# Reshaping an antibody Fv against a Bacteroidales cupin

A leucine sat in a loop of the target, a cupin domain protein from Bacteroidales, with side chains from both antibody domains gathered around it. All structures and binding effects described here were computed, and none was tested experimentally.

Target: MIHKNLSDIIPQLTSHGCGEKRVLMNKDDTDTDMTQVAVTQLKAGECVEEHAHNTMEEIFFVLEGQLKMTIDGHETACTENDFIHIKARTRHGLKAMSDIRLMTMGCAVKKNAEK

Starting Fv: VH: EVQLQESGPSLVKPSQTLSLTCSVTGDLDEDFYLSWIRKFPGNKLEYMGYITYDGGAEYHPSLKSRISITRDTSKNQYYLQLNSVTTEDTATYYCASFAKMVWGAGTTVTVSS VL: DIVLTQSPATLSVTPGDSVSLSCRASQSISSYLHWYQQKSHESPRLLIKYASTLESGIPSRFSGSGSGTDFTLSINSVETEDFGMYFCQQSSNFPLTFGGGTKLEIK

This is the structural model for those sequences.
Amino acid sequence: MIHKNLSDIIPQLTSHGCGEKRVLMNKDDTDTDMTQVAVTQLKAGECVEEHAHNTMEEIFFVLEGQLKMTIDGHETACTENDFIHIKARTRHGLKAMSDIRLMTMGCAVKKNAEK
Amino acid sequence: EVQLQESGPSLVKPSQTLSLTCSVTGDLDEDFYLSWIRKFPGNKLEYMGYITYDGGAEYHPSLKSRISITRDTSKNQYYLQLNSVTTEDTATYYCASFAKMVWGAGTTVTVSS
Amino acid sequence: DIVLTQSPATLSVTPGDSVSLSCRASQSISSYLHWYQQKSHESPRLLIKYASTLESGIPSRFSGSGSGTDFTLSINSVETEDFGMYFCQQSSNFPLTFGGGTKLEIK
Repeated sequence: MIHKNLSDIIPQLTSHGCGEKRVLMNKDDTDTDMTQVAVTQLKAGECVEEHAHNTMEEIFFVLEGQLKMTIDGHETACTENDFIHIKARTRHGLKAMSDIRLMTMGCAVKKNAEK
Repeated sequence: EVQLQESGPSLVKPSQTLSLTCSVTGDLDEDFYLSWIRKFPGNKLEYMGYITYDGGAEYHPSLKSRISITRDTSKNQYYLQLNSVTTEDTATYYCASFAKMVWGAGTTVTVSS
Repeated sequence: DIVLTQSPATLSVTPGDSVSLSCRASQSISSYLHWYQQKSHESPRLLIKYASTLESGIPSRFSGSGSGTDFTLSINSVETEDFGMYFCQQSSNFPLTFGGGTKLEIK
């Protein structure tokens, strides 16, 4: 069983380098195909460049603030309490329109697909 | 306990393509993105770009027209190609993972006639 | 690109001295500023992340402060192993950028 308070978690560098991330759970903490559960923070005006994951789906839940998501080139305004599911191989990025906090979750695609 | 080691030529002629390999050992996960950074004479560091765990790559805008970062998952190797080099590309090249806070030892490449 | 300007370029001190190194950003980067140490023939080593958070395993004589555009790395009672290059690096905006470095050398 994992029980953590976000305020006790030391922020980590993100893989792509921008913003900050507090990791609640990694893939080694679970027997499922979940890869990570984390909370990401960005300041107004900051962004995560468009990227895609070939073997992982992502879920975002907006905890605070407003952002603009770009999904396969289409922009969508998102706000607090919005849920966003991104399938594998879907290009996506975001821009913080205010200070934001997001819950982020990853789940590996189970299929035995070739890369 | 991820370890990184760069390899490749120490001398490349102007206008040629610089090709480097980063060999990776240890267990990798979704947090493993492989970045390339170079240090010029005079100690200036430049971030070049990264490749994701899933194989997508993103590049510094000033290099985008001549850089390629790729990988071979069967060999656990990552590659940097920099086309049309000039003497200004002389540097020590590092591969690194920011999520794992690990850097390779670096490899020095001189671009000279 | 966000420019990071480090000063001084060289700082000559005697072991036991306390020192401060400066990093200034060309625009606000909030607290997304990290400090690295690099000794000769070694790769960079993270000391401080997010302006003030000490990385695990780094001696407590290292500390960081600042936000926005002005940042400081402080070393209380410099030890002989502390001599080398120090770089700041921002993670507010892609591309990631580094400062020009400060060389800490023995007087």

Numbering is sequential along each chain; antibody residues are marked VH or VL, and unmarked ones are the target's. That leucine, Leu13, lay in a loop spanning Ile10 to Gly19. Each step modified the baseline, the best design so far.

## Step 1

With VH Phe98 to Asn, VL Ser91 to Gly and VL Asn93 to Arg, the modeled complex seemed far more loosely bound. Originally, VH Phe98 grazed Leu13 and Thr14, VL Ser91 hydrogen-bonded to Gly19 backbone to backbone, and VL Asn93 brushed Cys18. The variant could not be placed reliably, so contacts could not explain the loss.

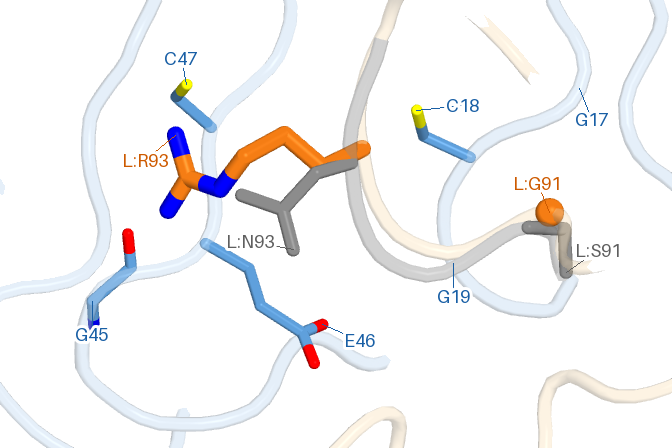
VL Ser91 to Gly and VL Asn93 to Arg, overlaid on the earlier pose near Cys18, Gly19 and Glu46, with old side chains gray, new ones orange and target residues blue. Dashes in these pictures mark polar contacts in a single prediction; the text counts only contacts that most of the models share.

## Step 2

The predicted effect of VH Phe98 to Trp, VL Tyr50 to Ser and VL Asn93 to Asp was strongly detrimental. In CDR-L2, VL Tyr50 had covered Pro11, Gln12, Leu13 and Glu20, a surface serine is probably too small to span. With no trustworthy pose, the other swaps remained suspects too.

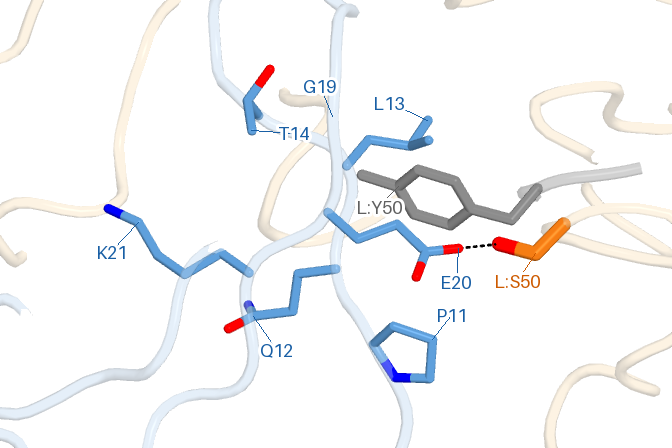
VL Tyr50 to Ser beside Pro11, Gln12, Leu13 and Glu20.

## Step 3

Under VH Tyr50 to Phe, VH Met101 to Leu and VL Leu96 to Glu, computed affinity moved sharply downward. The original side chains had rested against His16, Leu13 and Gly17, respectively. Burying a carboxylate against Gly17 may have been costly, but no reliable pose emerged to check this. The starting design remained the baseline.

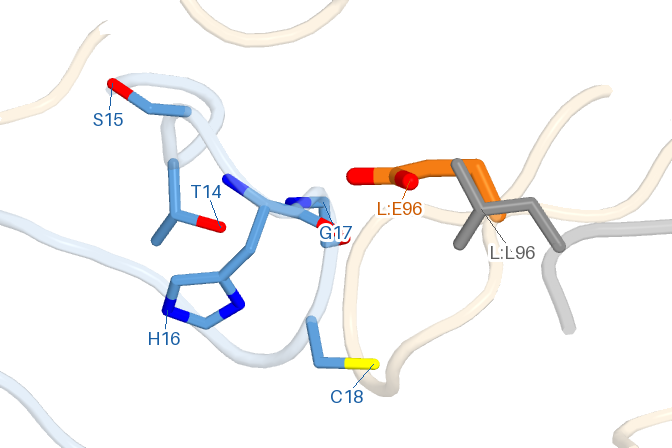
VL Leu96 to Glu, overlaid on the earlier pose near His16 and Gly17.

## Step 4

After VH Thr52 to Ser, VL Tyr50 to Phe and VL Ser91 to Gly, the binder showed a predicted gain in affinity and became the baseline. VL Phe50 kept the ring's packing but gave up hydrogen bonds to the Gln12 and Gly19 backbones. VL Gly91 preserved the main-chain bond to Gly19, framework VL Lys49 settled against Leu13, and VH position 52 made no lasting contact either way. No single swap could be credited.

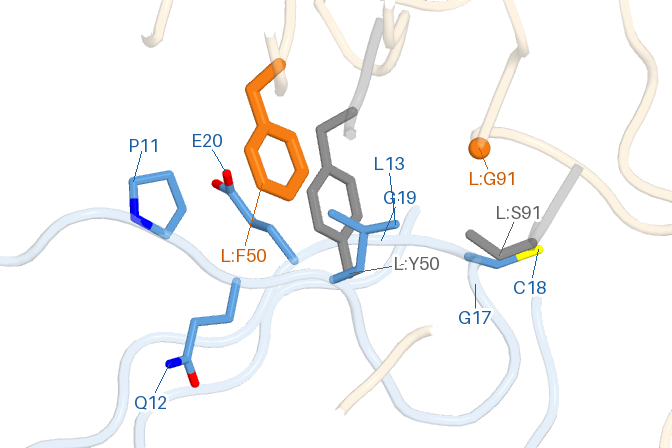
VL Tyr50 to Phe and VL Ser91 to Gly around Gln12, Leu13 and Gly19.

## Step 5

VH Asp54 to Leu brought essentially no change in computed affinity and was not kept. This CDR-H2 aspartate had skimmed His51, Ala52 and His53, whereas leucine lay against the first two. Hydrogen bonds to Glu49 appeared nearby, while VH Asp31 lost one to Gln36, so gains and losses may have cancelled.

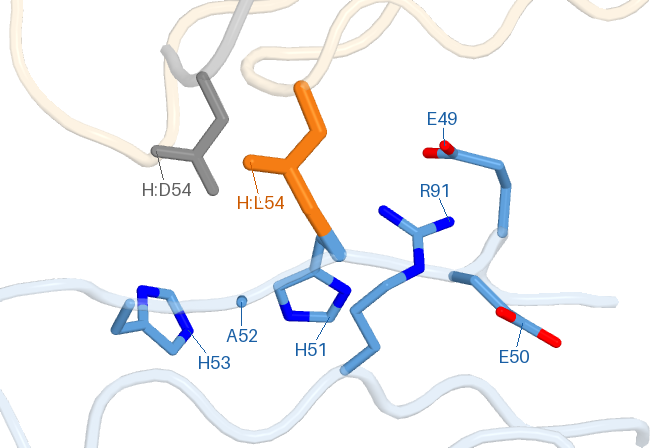
VH Asp54 to Leu beside His51, Ala52 and His53.

## Step 6

The variant with VH Asp27 to Asn and VL Tyr32 to Ile was predicted to perform worse than the baseline. In CDR-L1, the tyrosine had lain across Gly19, Glu20 and Lys43; isoleucine only grazed Gly19 and Glu46. Since VH position 27 held no stable contact, losing the broad ring was the likelier cause.

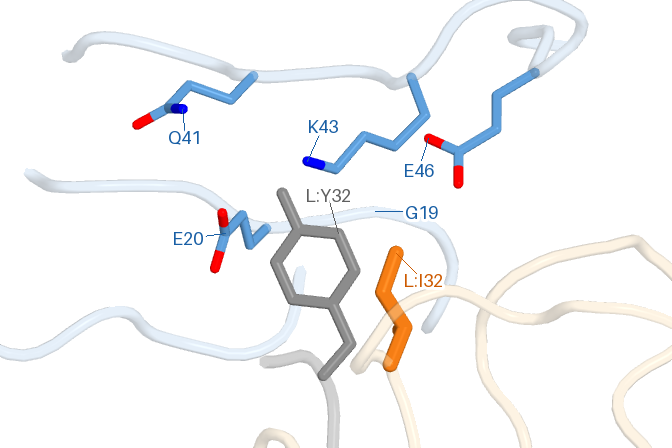
VL Tyr32 to Ile near Gly19, Glu20 and Lys43.

## Step 7

With VL Asn93 to Phe, the modeled complex seemed about as tightly bound, and the baseline stood. This CDR-L3 position traded glancing contacts with Cys18 and Glu46 for packing against Lys43. Leaning on a flexible lysine perhaps offered a ring little reward.

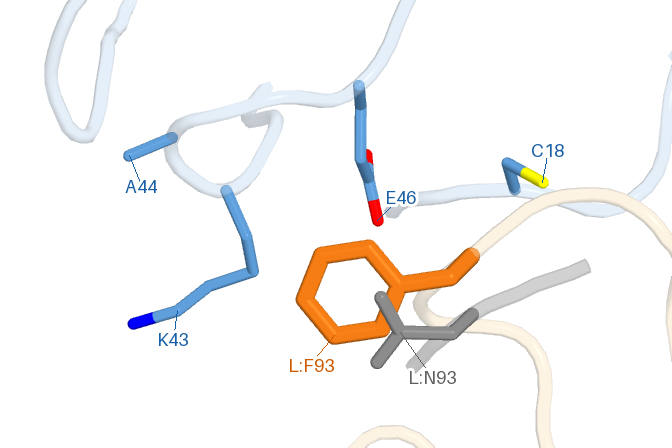
VL Asn93 to Phe near Cys18, Lys43 and Glu46.

## Step 8

The predicted effect of reverting VL Phe50 to Tyr was neutral, so phenylalanine stayed. The hydroxyl recovered its bonds to the Gln12 and Gly19 backbones, perhaps only repaying the cost of shedding water. This suggested that the gain in step 4 owed more to the other swaps.

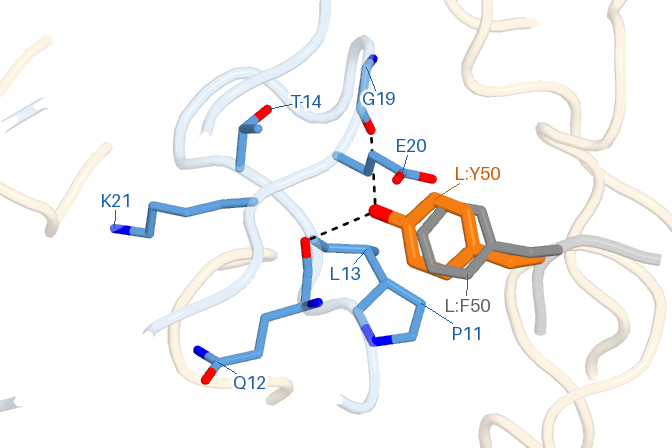
VL Phe50 to Tyr beside Gln12, Leu13 and Gly19.

## Step 9

Under VH Tyr50 to Gly, VL Tyr32 to Leu and VL Phe50 to Leu, computed affinity fell steeply. VH Gly50 no longer reached His16, and VL Leu32 lost Lys43. VL Leu50 kept the same neighbors, yet VH Phe98 lost its packing against Leu13 and VL Lys49 its bond to the Pro11 backbone. Removing three rings together plausibly loosened the whole seat for the loop.

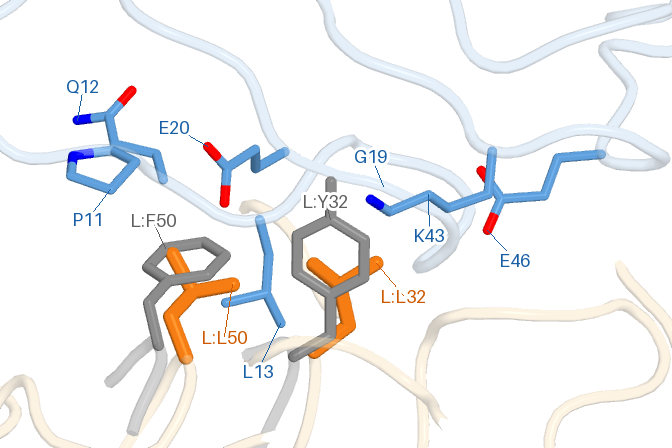
VL Phe50 to Leu and VL Tyr32 to Leu around Leu13, Glu20 and Lys43.

## Step 10

After VH Tyr50 to Ala and VL Ser28 to Lys, predicted affinity was level with the baseline, and neither swap was kept. Alanine gave up the His16 contact, VH Asp31 lost its bond to Gln36, and VL position 28 stayed unengaged. This CDR-H2 ring thus looked dispensable, pointing to the VL leucines or glycine's flexibility as the trouble in step 9.

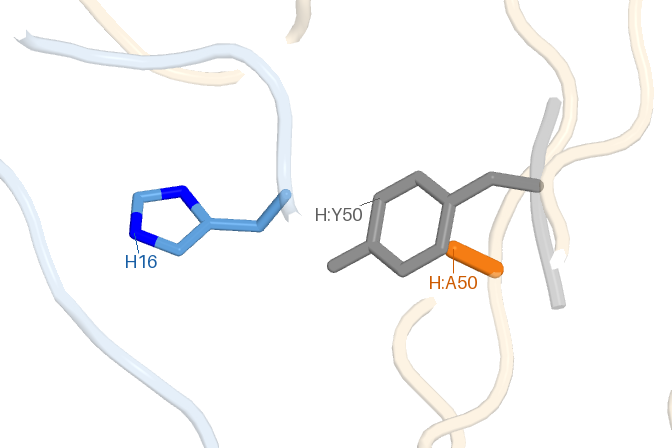
VH Tyr50 to Ala beside His16.

## Step 11

VL Phe94 to Lys gave a gain in computed affinity and entered the baseline. Phenylalanine had only brushed Cys18. Lysine lay along His16, Cys18 and Glu46, hydrogen-bonding to Glu46 through its own backbone and also to the Cys47 backbone. VL Ser30 and VL Asn93 gained bonds to Lys43 and Glu46, respectively. A long, positively charged side chain apparently suited this acidic stretch of strand better than a rigid ring.

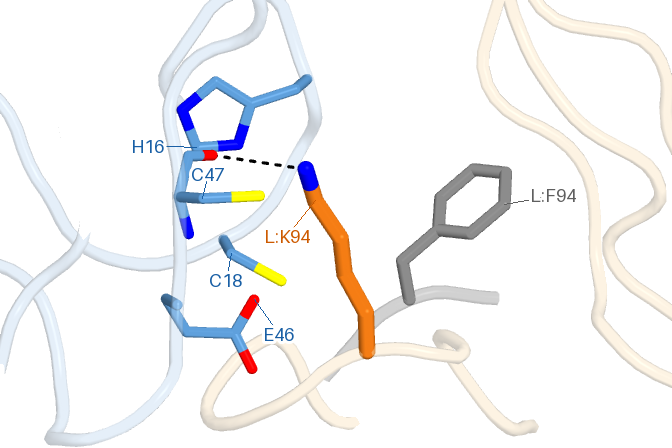
VL Phe94 to Lys among His16, Cys18, Glu46 and Cys47.

## Step 12

The variant with VH Glu58 to Tyr and VH Lys100 to Gln was predicted to outperform the baseline, and replaced it. In CDR-H2, VH Glu58 had pressed against the like-charged Glu49, which tyrosine merely skimmed. VL Lys94 gained a salt bridge to Glu46 but left His16, and VH Asp31 lost its salt bridge to Lys21. Relief of repulsion was a plausible explanation, although VH Gln100, despite making no lasting contact, could have contributed.

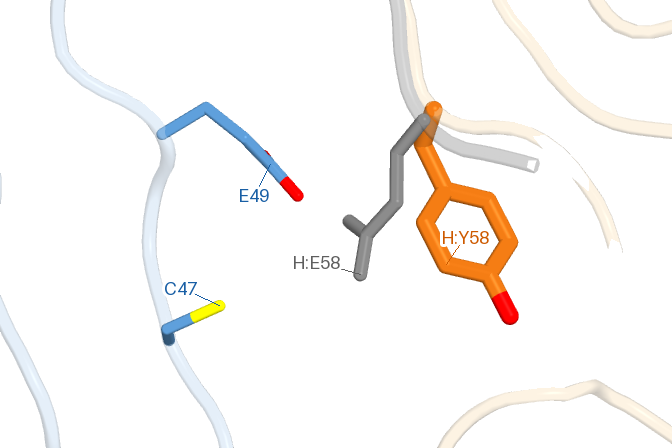
VH Glu58 to Tyr near Cys47 and Glu49.

## Step 13

With VH Leu28 to Ile and VH Ala57 to Thr, the modeled complex seemed just as tightly bound. Neither position engaged the target, before or after. VH Asp31 regained Lys21 and VL Lys94 regained His16 without evident benefit, and the baseline held.

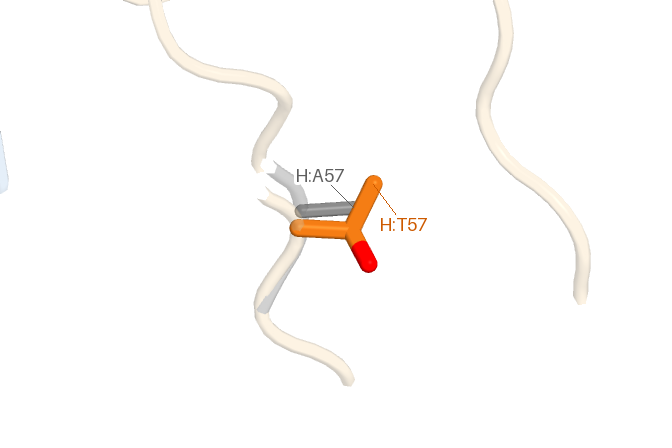
VH Ala57 to Thr, with no target residue close enough to draw.

## Step 14

The predicted effect of VH Leu28 to Ile, VH Phe98 to Leu and VH Met101 to Ala was neutral, and none was kept. In CDR-H3, the ring's packing against Leu13 and Gly17 dwindled to light touches, and methionine's slight contact with Leu13 vanished. VL Lys49 also came away from Leu13, while VH Glu30 met Thr55, possibly compensating.

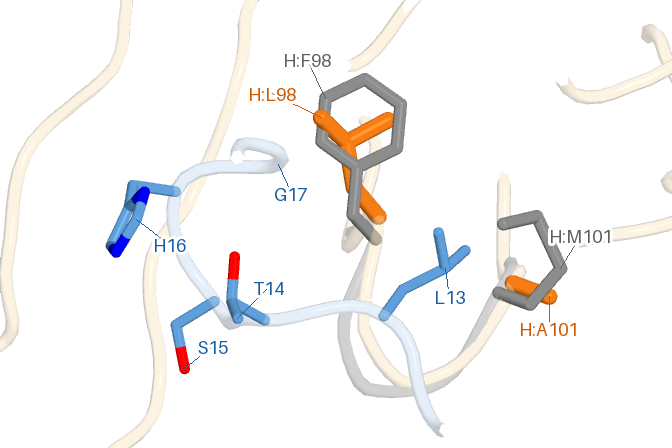
VH Phe98 to Leu and VH Met101 to Ala near Leu13, His16 and Gly17.

## Step 15

Under VH Leu28 to Ile and VH Phe98 to Leu, computed affinity hardly moved, leaving the baseline in place. VH Leu98 again only skimmed the loop, and VH Glu30 again met Thr55. The similar outcome with or without methionine suggested that VH Met101 contributed little here.

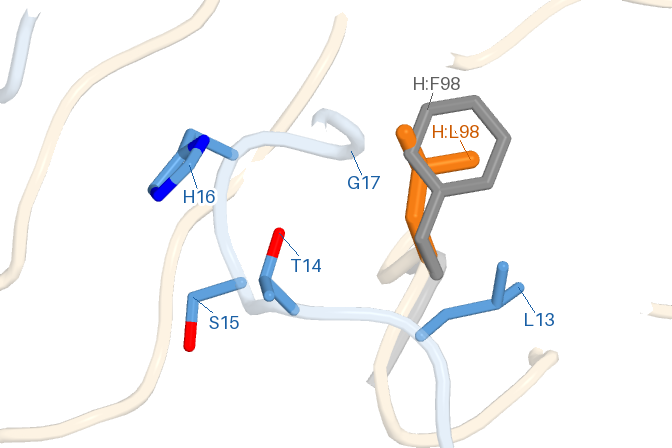
VH Phe98 to Leu near Leu13, Thr14, Ser15 and Gly17.

## The final design and what the target wants

The best design came from step 12: VH: EVQLQESGPSLVKPSQTLSLTCSVTGDLDEDFYLSWIRKFPGNKLEYMGYISYDGGAYYHPSLKSRISITRDTSKNQYYLQLNSVTTEDTATYYCASFAQMVWGAGTTVTVSS VL: DIVLTQSPATLSVTPGDSVSLSCRASQSISSYLHWYQQKSHESPRLLIKFASTLESGIPSRFSGSGSGTDFTLSINSVETEDFGMYFCQQGSNKPLTFGGGTKLEIK

It carried VH Thr52 to Ser, VH Glu58 to Tyr, VH Lys100 to Gln, VL Tyr50 to Phe, VL Ser91 to Gly and VL Phe94 to Lys. Its predicted binding was far better than the starting design's, with moderate confidence in the modeled interface.

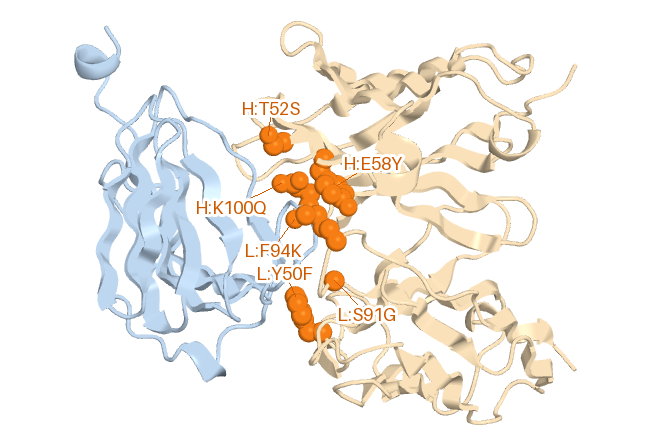
The final complex, with the target pale blue, the binder pale orange and side chains changed from the start as orange spheres.

The predictions favored aromatic support for the Leu13 loop: Phe or Tyr at VL 50 over Pro11 to Leu13, and Tyr at VL 32 across Gly19, Glu20 and Lys43. The best design also held Gly19 through the VL Gly91 backbone and Gly17 with hydrophobic VL Leu96. VH Tyr33, VL His34 and VL Lys49 lined the loop but were never varied.

Around Glu46 and Glu49, the predictions favored lysine at VL 94, the only gain traced to a single swap, and, less certainly, an uncharged residue at VH 58. They tolerated alanine at VH 50 and leucine at VH 98, and did not reward hydrophobic additions at VH 54 or VL 93. They argued against removing the rings at VL 32 and VL 50 or placing an acid at VL 96, although each warning came from combined swaps.